# An antibody against a DUF6883 domain, one replacement at a time

The target is a bacterial DUF6883 domain-containing protein, and the binder is an antibody Fv. Residues are numbered sequentially along each chain, with H: for the heavy chain and L: for the light.

Target: MKLPNPDNTVVERDKLVSYLLNAAHPDNGGKARFFQGLGFQRDRWETLATALRKLAREAAVMQSLESPHGQKYVIVGEIESPSGRVAMVQTIWIVERGADMPRLVTAYPYEE

Starting binder: VH: EVQLVESGGGLVQPGGSLRLSCAASGFSFSNYLMVWVRQAPGKGLEWVAFIWPGDGEKYYADTMKGRFTISRDNSKNTLYLQMNSLRAEDTAVYYCTRLSLPTALMDVWGQGTLVTVSS VL: DIQMTQSPSSLSASVGDRVTITCSASSSVDYVYWYQQKPGKSPKPWIYRTSNLASGVPSRFSGSGSGTDFTLTISSLQPEDFATYYCQHVSIDAITFGQGTKVEIK

Here is the predicted structure of the unmutated complex.
């Protein structure tokens, strides 16, 4: 099973700049350290956005959960990084009822 | 070692309030959907609330809406349940559990904390 | 929301018996989950995504089903299987447990 509308995913700038790549965010939980350790940078957030959108386009959905208000999708797979390392990442995407474009909720290192 | 440890239970009068805590260790707390489940004496499991990782969306069983508030502090690896306007039927053991999103399995449970609502 | 109804509410069986517990959903669901709980203990994960055994679960347990009808089967009941078994469903906005099936060993 693939993410619906996989070529038109949305990764919001603020999700990356204010949260995933922001070690000072109180709820960050080590996500910024992880991505920055791979060479992703806050001032070049688009590089991480491109990697996450590529993952969402290419990988299979591992789990999906639904409600009357929308659907959430769990996608796990590899991303390439600026350091040259490949890392396993878990991502959560949402398609709200009435929307057609999946939007990134969060991303972090996959733990087996 | 992956662990969840609940605390904050006790005896409270009807109409009172309690705040439950669940201390997490041994795993990346901020990556998990965190859940409260309760069990009244001699009864079955009843879902109370859960909170999504990332966006922090919160969901409650209908009977708890407006009285209970779930929250998390990822910097302290702690899940909370604020319980207000307590009633006798809220008497239960309250369990903290984590949900692994790839499988949707609640794979680790705490030992529970007892809340008794009585005059 | 989805309602989960288990049958029977309780049963007694002899060691070696084949035991089947059913779980019916009020509308079609993709997967059902099962948890085992012994008296005085926290629930344990038992079966996930309908048919996959959780870590440490003996192979005499199996899960099956689709749509609205799901089962947990114990092929040869053992004394340590005395417990209450709960089926469960998960959505974005709710978790629903069945009422439980208490299994007693004669």
């Amino acid at each position: 099973m693939k993410l619906p509308n996989p070529d038109n995913t949305v990764v919001e700038r603020d999700k990356l700049v204010s949260y995933l790549l922001n070690a000072a965010h109180p709820d960050n939980g080590g996500k910024a350290r992880f991505f920055q350790g791979l060479g992703f940078q806050r001032d070049r957030w688009e590089t991480l956005a491109t990697a996450l959108r590529k993952l969402a386009r290419e990988a299979a959905v591992m789990q999906s959960l639904e409600s009357p208000h929308g659907q959430k999708y769990v996608i796990v797979g590899e991303i390439e990084s600026p350091s040259g390392r490949v890392a396993m990442v878990q991502t959560i995407w949402i398609v709200e009822r009435g929307a057609d474009m999946p939007r990134l909720v969060t991303a972090y290192p996959y733990e087996e | 070692e992956v662990q969840l440890v609940e605390s904050g239970g006790g005896l409270v009068q009807p109409g009172g309030s309690l705040r439950l805590s669940c201390a997490a260790s041994g795993f990346s707390f901020s990556n998990y959907l965190m859940v409260w489940v309760r069990q009244a004496p001699g009864k079955g499991l009843e879902w109370v609330a859960f909170i999504w990782p990332g966006d922090g969306e919160k969901y409650y069983a209908d009977t708890m809406k407006g009285r209970f508030t779930i929250s998390r502090d990822n910097s302290k690896n702690t899940l909370y349940l604020q319980m207000n306007s307590l009633r006798a039927e809220d008497t239960a053991v309250y369990y903290c559990t984590r949900l692994s999103l790839p499988t949707a399995l609640m794979d680790v449970w705490g030992q529970g904390t007892l809340v008794t609502v009585s005059s | 929301d989805i309602q989960m109804t288990q049958s029977p509410s309780s049963l007694s069986a002899s060691v070696g018996d084949r035991v089947t517990i059913t779980c019916s959903a009020s509308s079609s669901v993709d997967y059902v989950y099962w948890y085992q709980q012994k008296p005085g203990k926290s629930p344990k994960p038992w079966i996930y995504r309908t048919s996959n055994l959780a870590s440490g679960v003996p192979s005499r347990f199996s899960g099956s089903g689709s749509g609205t009808d799901f089962t947990l089967t114990i092929s040869s009941l053992q004394p340590e299987d005395f417990a209450t078994y709960y089926c469960q469903h998960v959505s974005i906005d709710a978790i629903t447990f069945g009422q439980g099936t208490k299994v007693e060993i004669k």

Both the complexes and the verdicts on binding here come from computer modelling, not from laboratory measurement.

## Heavy-chain loops along the target surface

Should I expect H:Ser30Asp to boost binding?

Result: No, expect no change. The variant is predicted to bind about as well as the start, which stays the running best. H:Ser30, in CDR-H1, hydrogen-bonds to the target's Lys31. Asp makes a salt bridge with that lysine and rests against the target's Gly29. Elsewhere, H:Asn74 loses its hydrogen bond to the backbone of the target's Asp27, and L:Arg49 loses one to the target's Gln63. Those losses may offset the better charge match.

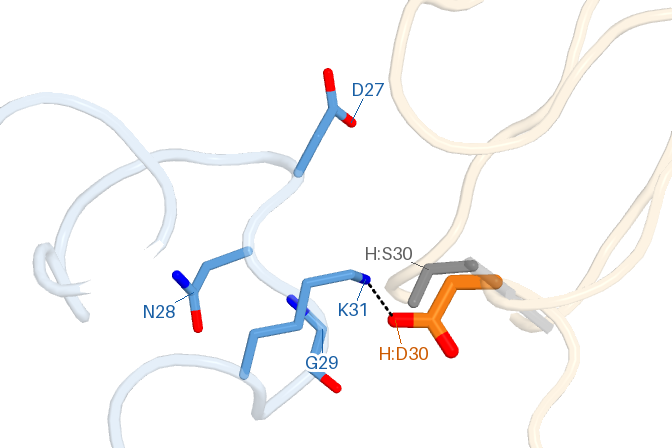
H:Ser30Asp in close-up, with the old side chain in gray, the new one in orange and the target's Asp27, Asn28, Gly29 and Lys31 in blue. Dashes in these pictures mark polar contacts in a single prediction; some don't hold up in repeat predictions, and the text doesn't count them.

Would H:Pro102Ser help or hurt the interaction with the target?

Result: Help. The variant is predicted to bind better and becomes the running best. H:Pro102, in CDR-H3, sits against the target's Met62 and Gln90, and its backbone hydrogen-bonds to Gln63. Ser only grazes this area. H:Asn74 now bonds to the side chain of the target's Asp27 instead of its backbone, while L:Arg49 loses its bond to Gln63. On contacts alone this looks like a loss, so they don't explain the gain.

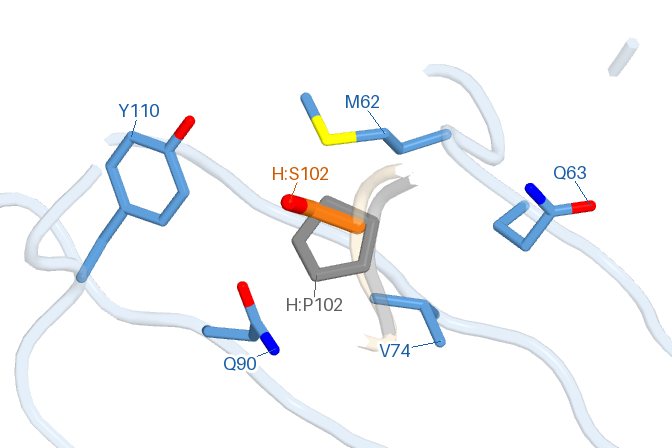
H:Pro102Ser, shown with the target's Met62, Gln63, Val74, Gln90 and Tyr110.

Could H:Trp52Asp boost the avidity of the binder for the target?

Result: No, weaker binding is predicted, and by a large margin. The running best is unchanged. H:Trp52, in CDR-H2, lays its broad aromatic side chain over the target's Leu65 and Lys72. With Asp there, the model finds no placement it can trust, so the new contacts can't be read. A likely reason is that a small, charged side chain cannot replace the surface Trp offers to Leu65, even with a lysine nearby.

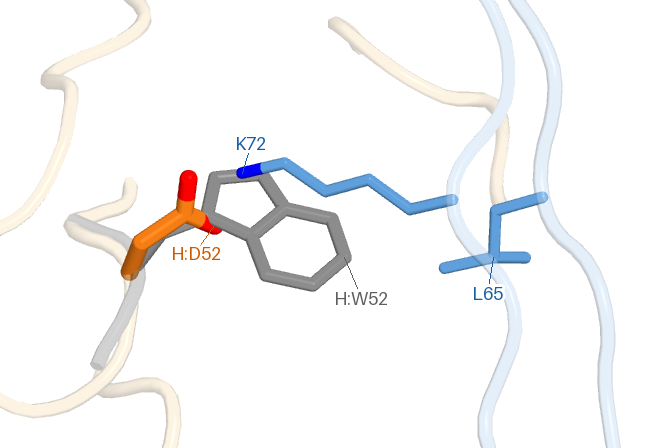
H:Trp52Asp laid onto the earlier design's pose, beside the target's Leu65 and Lys72.

Is the interaction with the target likely to be reinforced by H:Ser30Gly?

Result: No, likely undermined. The variant is predicted to be plainly worse, so H:Ser30 stays. This is the CDR-H1 position that hydrogen-bonds to the target's Lys31. Gly has no side chain to make that bond, and the model shows it holding no lasting contact with the target. The missing polar group probably accounts for at least part of the decline.

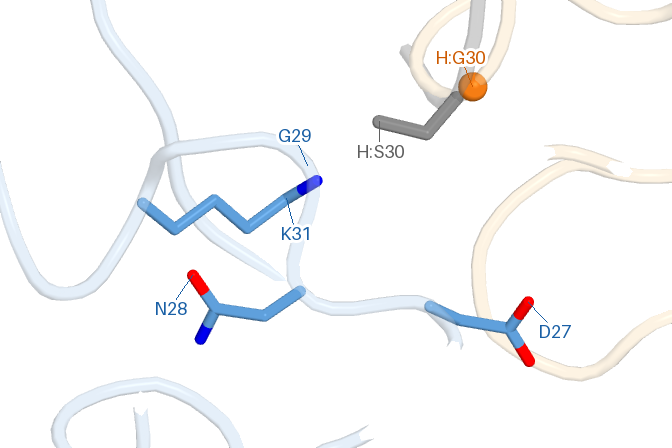
H:Ser30Gly, near the target's Asp27, Asn28, Gly29 and Lys31.

## Light-chain CDR3 and the heavy-chain CDR3

Should I expect L:Asp93Pro to boost binding?

Result: No, expect a decline, and a large one. The running best carries on without it. L:Asp93, in CDR-L3, rests against the target's Ser67. The Pro variant yields no reliable pose, so there are no new contacts to compare. Pro is neither charged nor able to hydrogen-bond through its side chain, which may suit this polar spot poorly.

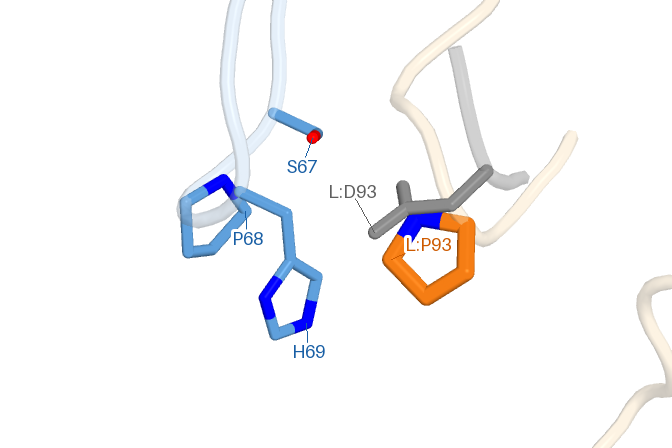
L:Asp93Pro laid onto the earlier design's pose, with the target's Ser67, Pro68 and His69.

Would L:Asp93Glu help or hurt the interaction with the target?

Result: Hurt. The variant is predicted to be worse and is not kept. Glu preserves the negative charge of L:Asp93 and reaches further, hydrogen-bonding to the target's Ser67 and His69 and touching both. L:Arg49 also gains a hydrogen bond to the target's Gln63, but the backbone of H:Thr103 loses its own bond to that residue. The local contacts look richer, so they don't account for the decline. The extra length may simply fit less well.

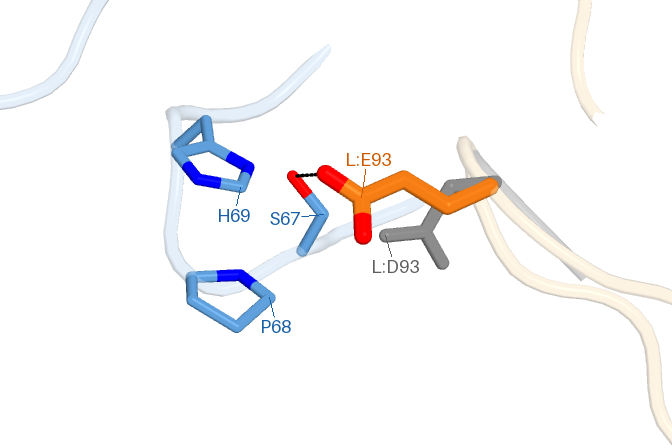
L:Asp93Glu, with the target's Ser67, Pro68 and His69.

Could H:Leu101Phe boost the avidity of the binder for the target?

Result: No, the prediction is a wide drop in binding. H:Leu101 is retained. In CDR-H3, this Leu nestles against the target's Ile92. Phe keeps that contact and adds Val74, but the backbone hydrogen bond from H:Thr103 to the target's Gln63 disappears. Both side chains are nonpolar, so the greater bulk of Phe is the likelier problem, perhaps by disturbing the loop around it.

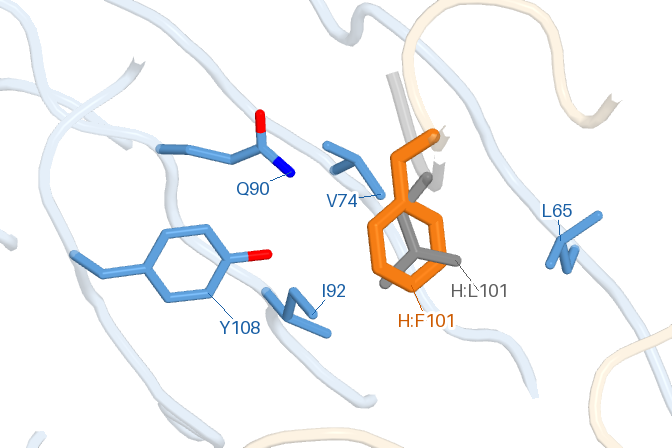
H:Leu101Phe, among the target's Leu65, Val74, Gln90, Ile92 and Tyr108.

## Heavy-chain CDR1 and the light-chain loops

Is the interaction with the target likely to be reinforced by H:Ser30Gln?

Result: No, likely undermined, and severely. The running best keeps H:Ser30. Gln gives up the hydrogen bond to the target's Lys31 and instead bonds to the backbone of Gly29, against which it also rests. Farther away, H:Tyr32 gains a hydrogen bond to the target's Glu112 and L:Val90 touches Leu65, while H:Asp55 loses its contact with Val105. The longer side chain probably misses the lysine that the compact Ser reaches.

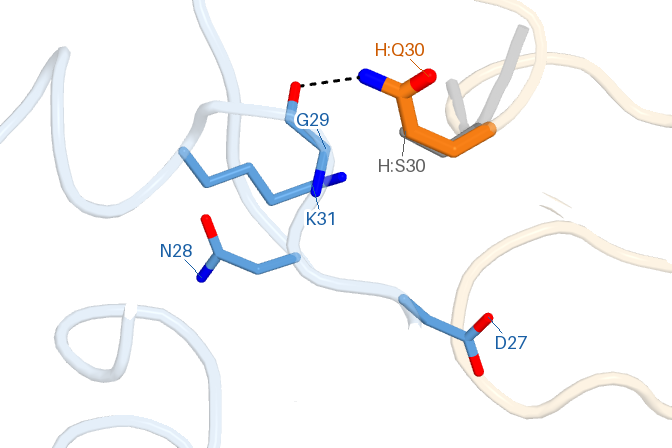
H:Ser30Gln, near the target's Asp27, Asn28, Gly29 and Lys31.

Should I expect L:Asp93Phe to boost binding?

Result: No, expect a steep decline. The variant is set aside. The L:Asp93 side chain is small, acidic and in contact with the target's Ser67. Phe is large, aromatic and nonpolar, and the model gives no dependable pose for it. Its size and lack of polarity are both plausible causes, and this variant can't separate them.

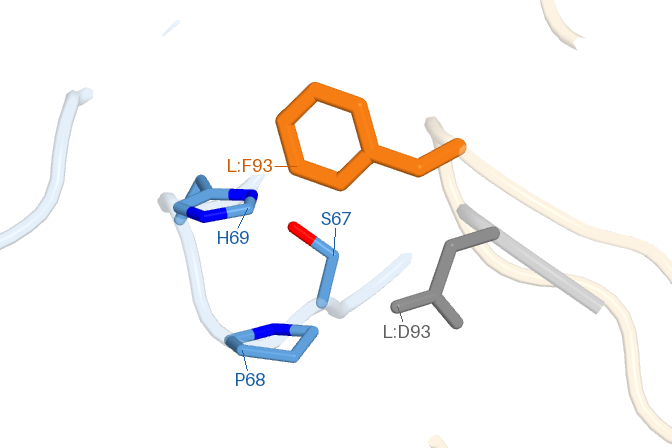
L:Asp93Phe, with the target's Ser67, Pro68 and His69.

Would L:Asp93Gly help or hurt the interaction with the target?

Result: Hurt. Binding is predicted to be worse, and L:Asp93 stays in the running best. Without a side chain, Gly gives up the contact with the target's Ser67 and only brushes Glu66. That lost polar contact is a reasonable explanation for the decline, though a small one on its face.

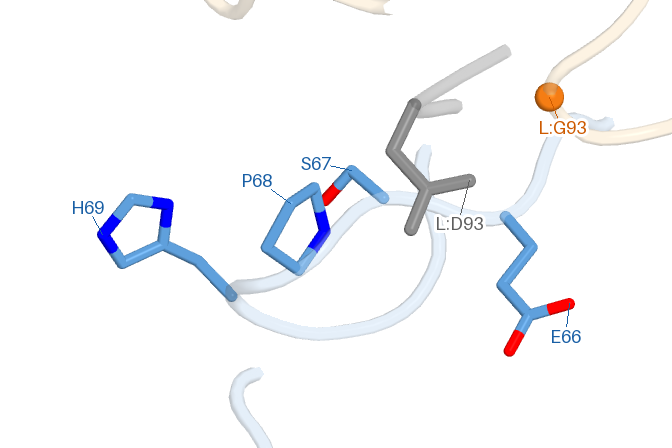
L:Asp93Gly, with the target's Glu66, Ser67, Pro68 and His69.

Could L:Arg49Leu boost the avidity of the binder for the target?

Result: No, much weaker binding is predicted. L:Arg49 remains in place. In the running best this CDR-L2 side chain hydrogen-bonds to the backbone of the target's Met62. Leu is nonpolar and cannot make such a bond, which is a plausible reason for the drop. The model also fails to place the variant with any confidence, so what Leu would touch is unknown.

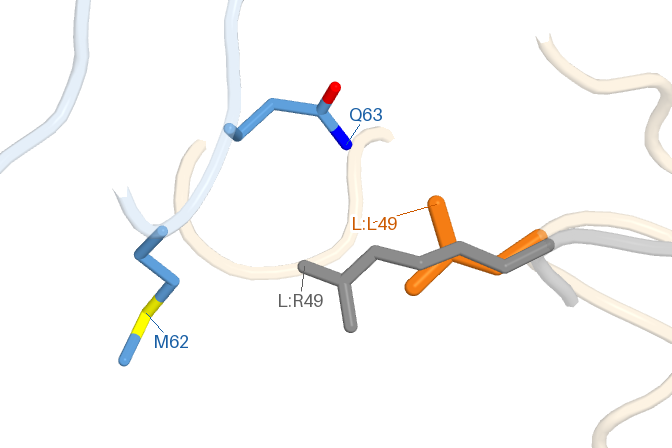
L:Arg49Leu, with the target's Met62 and Gln63.

Is the interaction with the target likely to be reinforced by L:Ile92Val?

Result: Yes, likely reinforced. The variant is predicted to bind better and is the new running best. L:Ile92, in CDR-L3, touches the target's Leu65, Glu66, Ser67, Gln71 and Lys72, and its backbone pairs with that of Glu66. Val keeps every one of these contacts, so they don't explain the improvement. Val is slightly smaller and just as nonpolar, and may fit this crowded spot more easily.

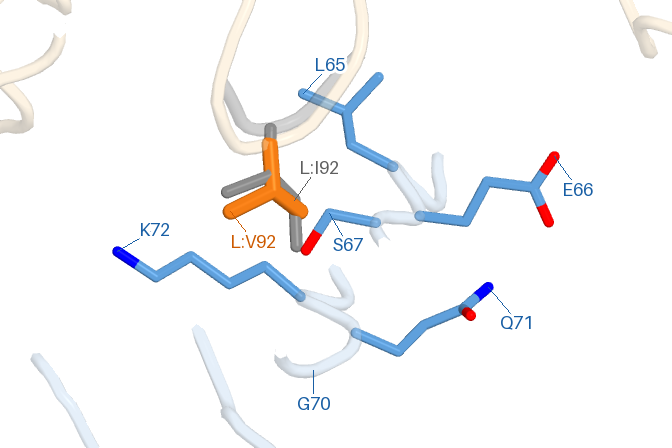
L:Ile92Val, among the target's Leu65, Glu66, Ser67, Gly70, Gln71 and Lys72.

## The middle of heavy-chain CDR3

Should I expect H:Leu101Arg to boost binding?

Result: No, expect a large decline. The running best does not change. H:Leu101 sits against the target's Ile92. Arg abandons that contact, hydrogen-bonding to the backbone of the target's Met62 and resting against the same residue, and the whole binder adopts a different pose. A long, charged side chain is probably a poor partner for nonpolar Ile92.

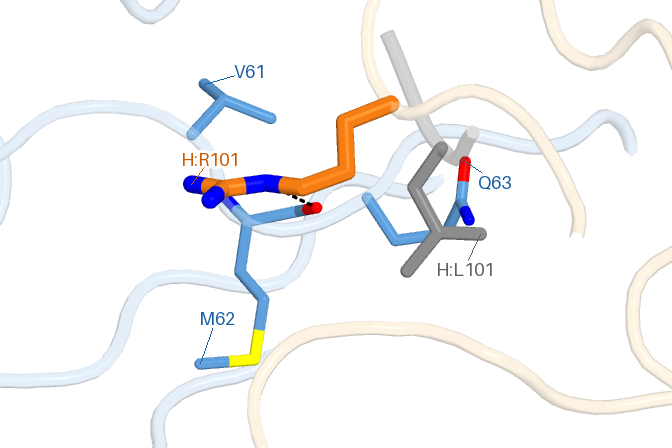
H:Leu101Arg in its new pose with the old binder laid onto it, beside the target's Val61, Met62 and Gln63.

Would H:Ala104Leu help or hurt the interaction with the target?

Result: Help. The variant is predicted to bind better and is carried forward as the running best. H:Ala104, in CDR-H3, touches the target's Gln63. Leu keeps that contact and extends to Leu65. Nearby, the backbone of H:Ser102 gains a hydrogen bond to Gln63 as that of H:Thr103 gives one up. With that exchange roughly even, the added nonpolar contact with Leu65 is the likeliest source of the gain.

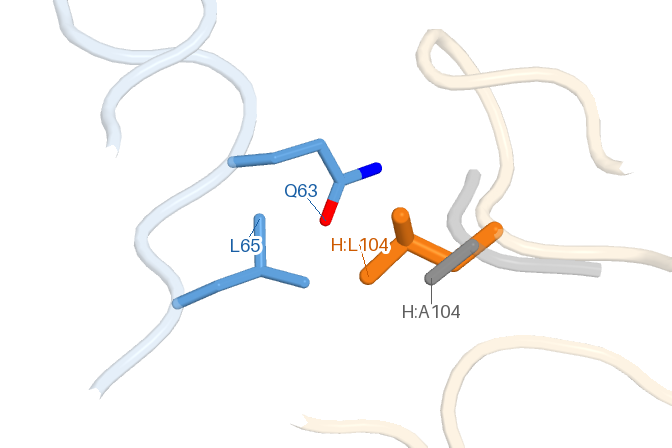
H:Ala104Leu, with the target's Gln63 and Leu65.

Could H:Leu101Ile boost the avidity of the binder for the target?

Result: No, binding is expected to fall, again by a large margin. H:Leu101 is kept. Ile still touches the target's Ile92 and also meets Val74, so the contacts don't explain the drop. Leu and Ile match in size and polarity and differ in where they branch, which suggests that this spot is sensitive to side-chain shape.

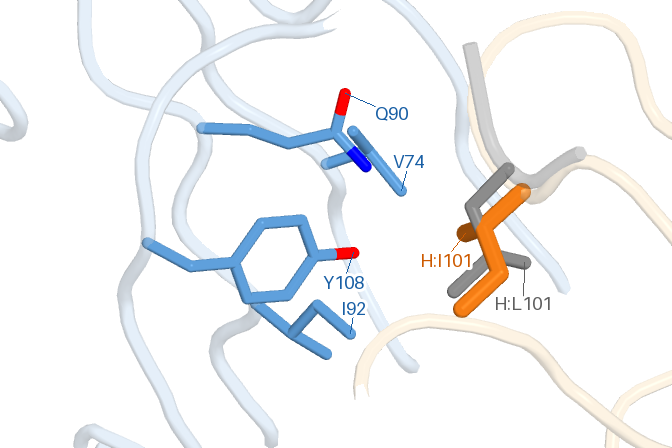
H:Leu101Ile, among the target's Val74, Gln90, Ile92 and Tyr108.

## Heavy-chain CDR1 and light-chain CDR3 again

Is the interaction with the target likely to be reinforced by H:Tyr32Phe?

Result: No, likely left as is. The variant is predicted to be level with the running best, which stands. H:Tyr32, in CDR-H1, only skims the target's Glu111, and Phe, which lacks the hydroxyl, makes no lasting contact at all. So little is touched before the change that there is probably little to lose.

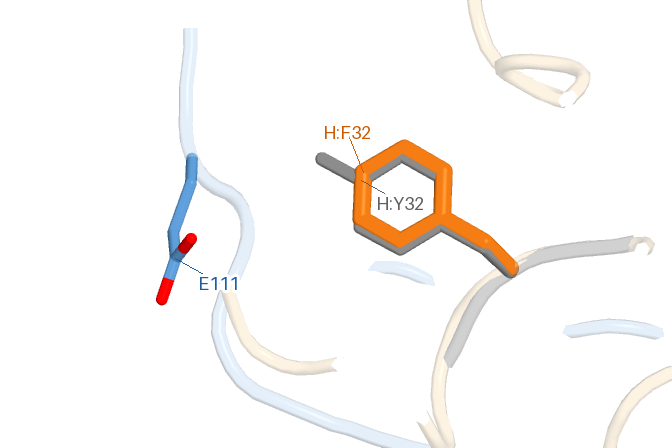
H:Tyr32Phe, near the target's Glu111.

Should I expect L:Ser91Glu to boost binding?

Result: No, expect no change. Binding is predicted to stay about level, and the running best is kept. L:Ser91, in CDR-L3, lightly touches the target's Leu65 and Glu66, and Glu does the same. Placing an acid near the target's Glu66 might seem risky, but with such slight contact the model shows no clear penalty.

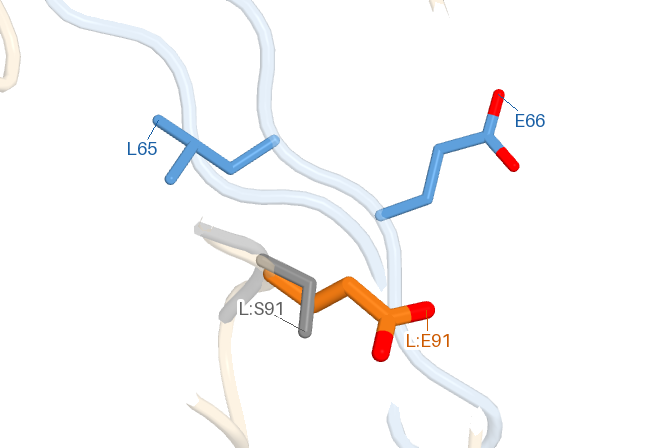
L:Ser91Glu, with the target's Leu65 and Glu66.

## The final design

The best design overall carries H:Pro102Ser/L:Ile92Val/H:Ala104Leu. It is predicted to bind far better than the start, in a pose the model holds with confidence.

Final binder: VH: EVQLVESGGGLVQPGGSLRLSCAASGFSFSNYLMVWVRQAPGKGLEWVAFIWPGDGEKYYADTMKGRFTISRDNSKNTLYLQMNSLRAEDTAVYYCTRLSLSTLLMDVWGQGTLVTVSS VL: DIQMTQSPSSLSASVGDRVTITCSASSSVDYVYWYQQKPGKSPKPWIYRTSNLASGVPSRFSGSGSGTDFTLTISSLQPEDFATYYCQHVSVDAITFGQGTKVEIK

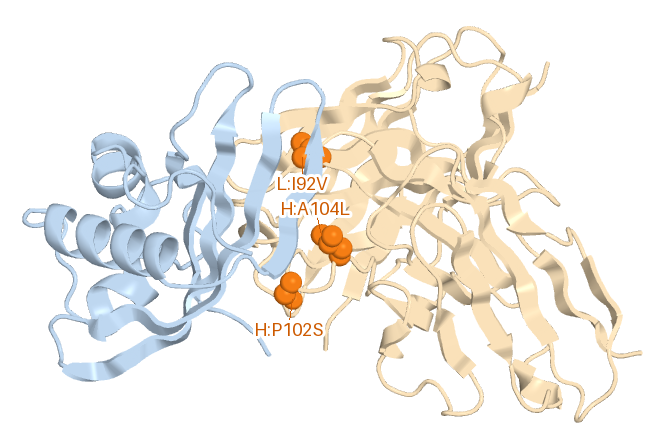
The whole final complex, with the target in pale blue, the binder in pale orange and the side chains that differ from the start as orange spheres.

## What this target wants from a binder

The predictions favor a nonpolar center with polar contacts around it. At the center, H:Trp52 covers the target's Leu65 and Lys72, and Asp there is heavily penalized. H:Leu101 meets Ile92, and Phe, Ile and Arg are all predicted to fall far behind, so both the character and the shape of Leu seem to matter. Position H:104 favors Leu over Ala, and L:92 favors Val over Ile. Ser is preferred to Pro at H:102, for reasons the contacts leave open.

Around that center, small polar side chains do well in the model. At H:30, Ser and Asp come out level, both reaching the target's Lys31, while Gly is worse and Gln much worse. At L:93, Asp is predicted to beat Glu, Gly, Pro and Phe, which points to a side chain that is both compact and acidic. L:Arg49 hydrogen-bonds to the target's Met62 and Gln63 stretch, and Leu looks like a poor substitute.

Other contacts in the final model were never varied, so their importance is only suggested: H:Asp55 with Lys72, H:Asn31 with Lys31 and Tyr108, H:Ser28 with Glu111, and H:Asn74 with Asp27. H:Tyr32 and L:Ser91 appear to tolerate the one replacement tried at each.

What to avoid, on these predictions, is bulk or charge at H:101, long side chains at H:30 and L:93, and the loss of Trp at H:52. Extra contacts are not a reliable guide either: L:Asp93Glu and H:Leu101Phe both add some near the replacement, yet both are predicted to bind less well.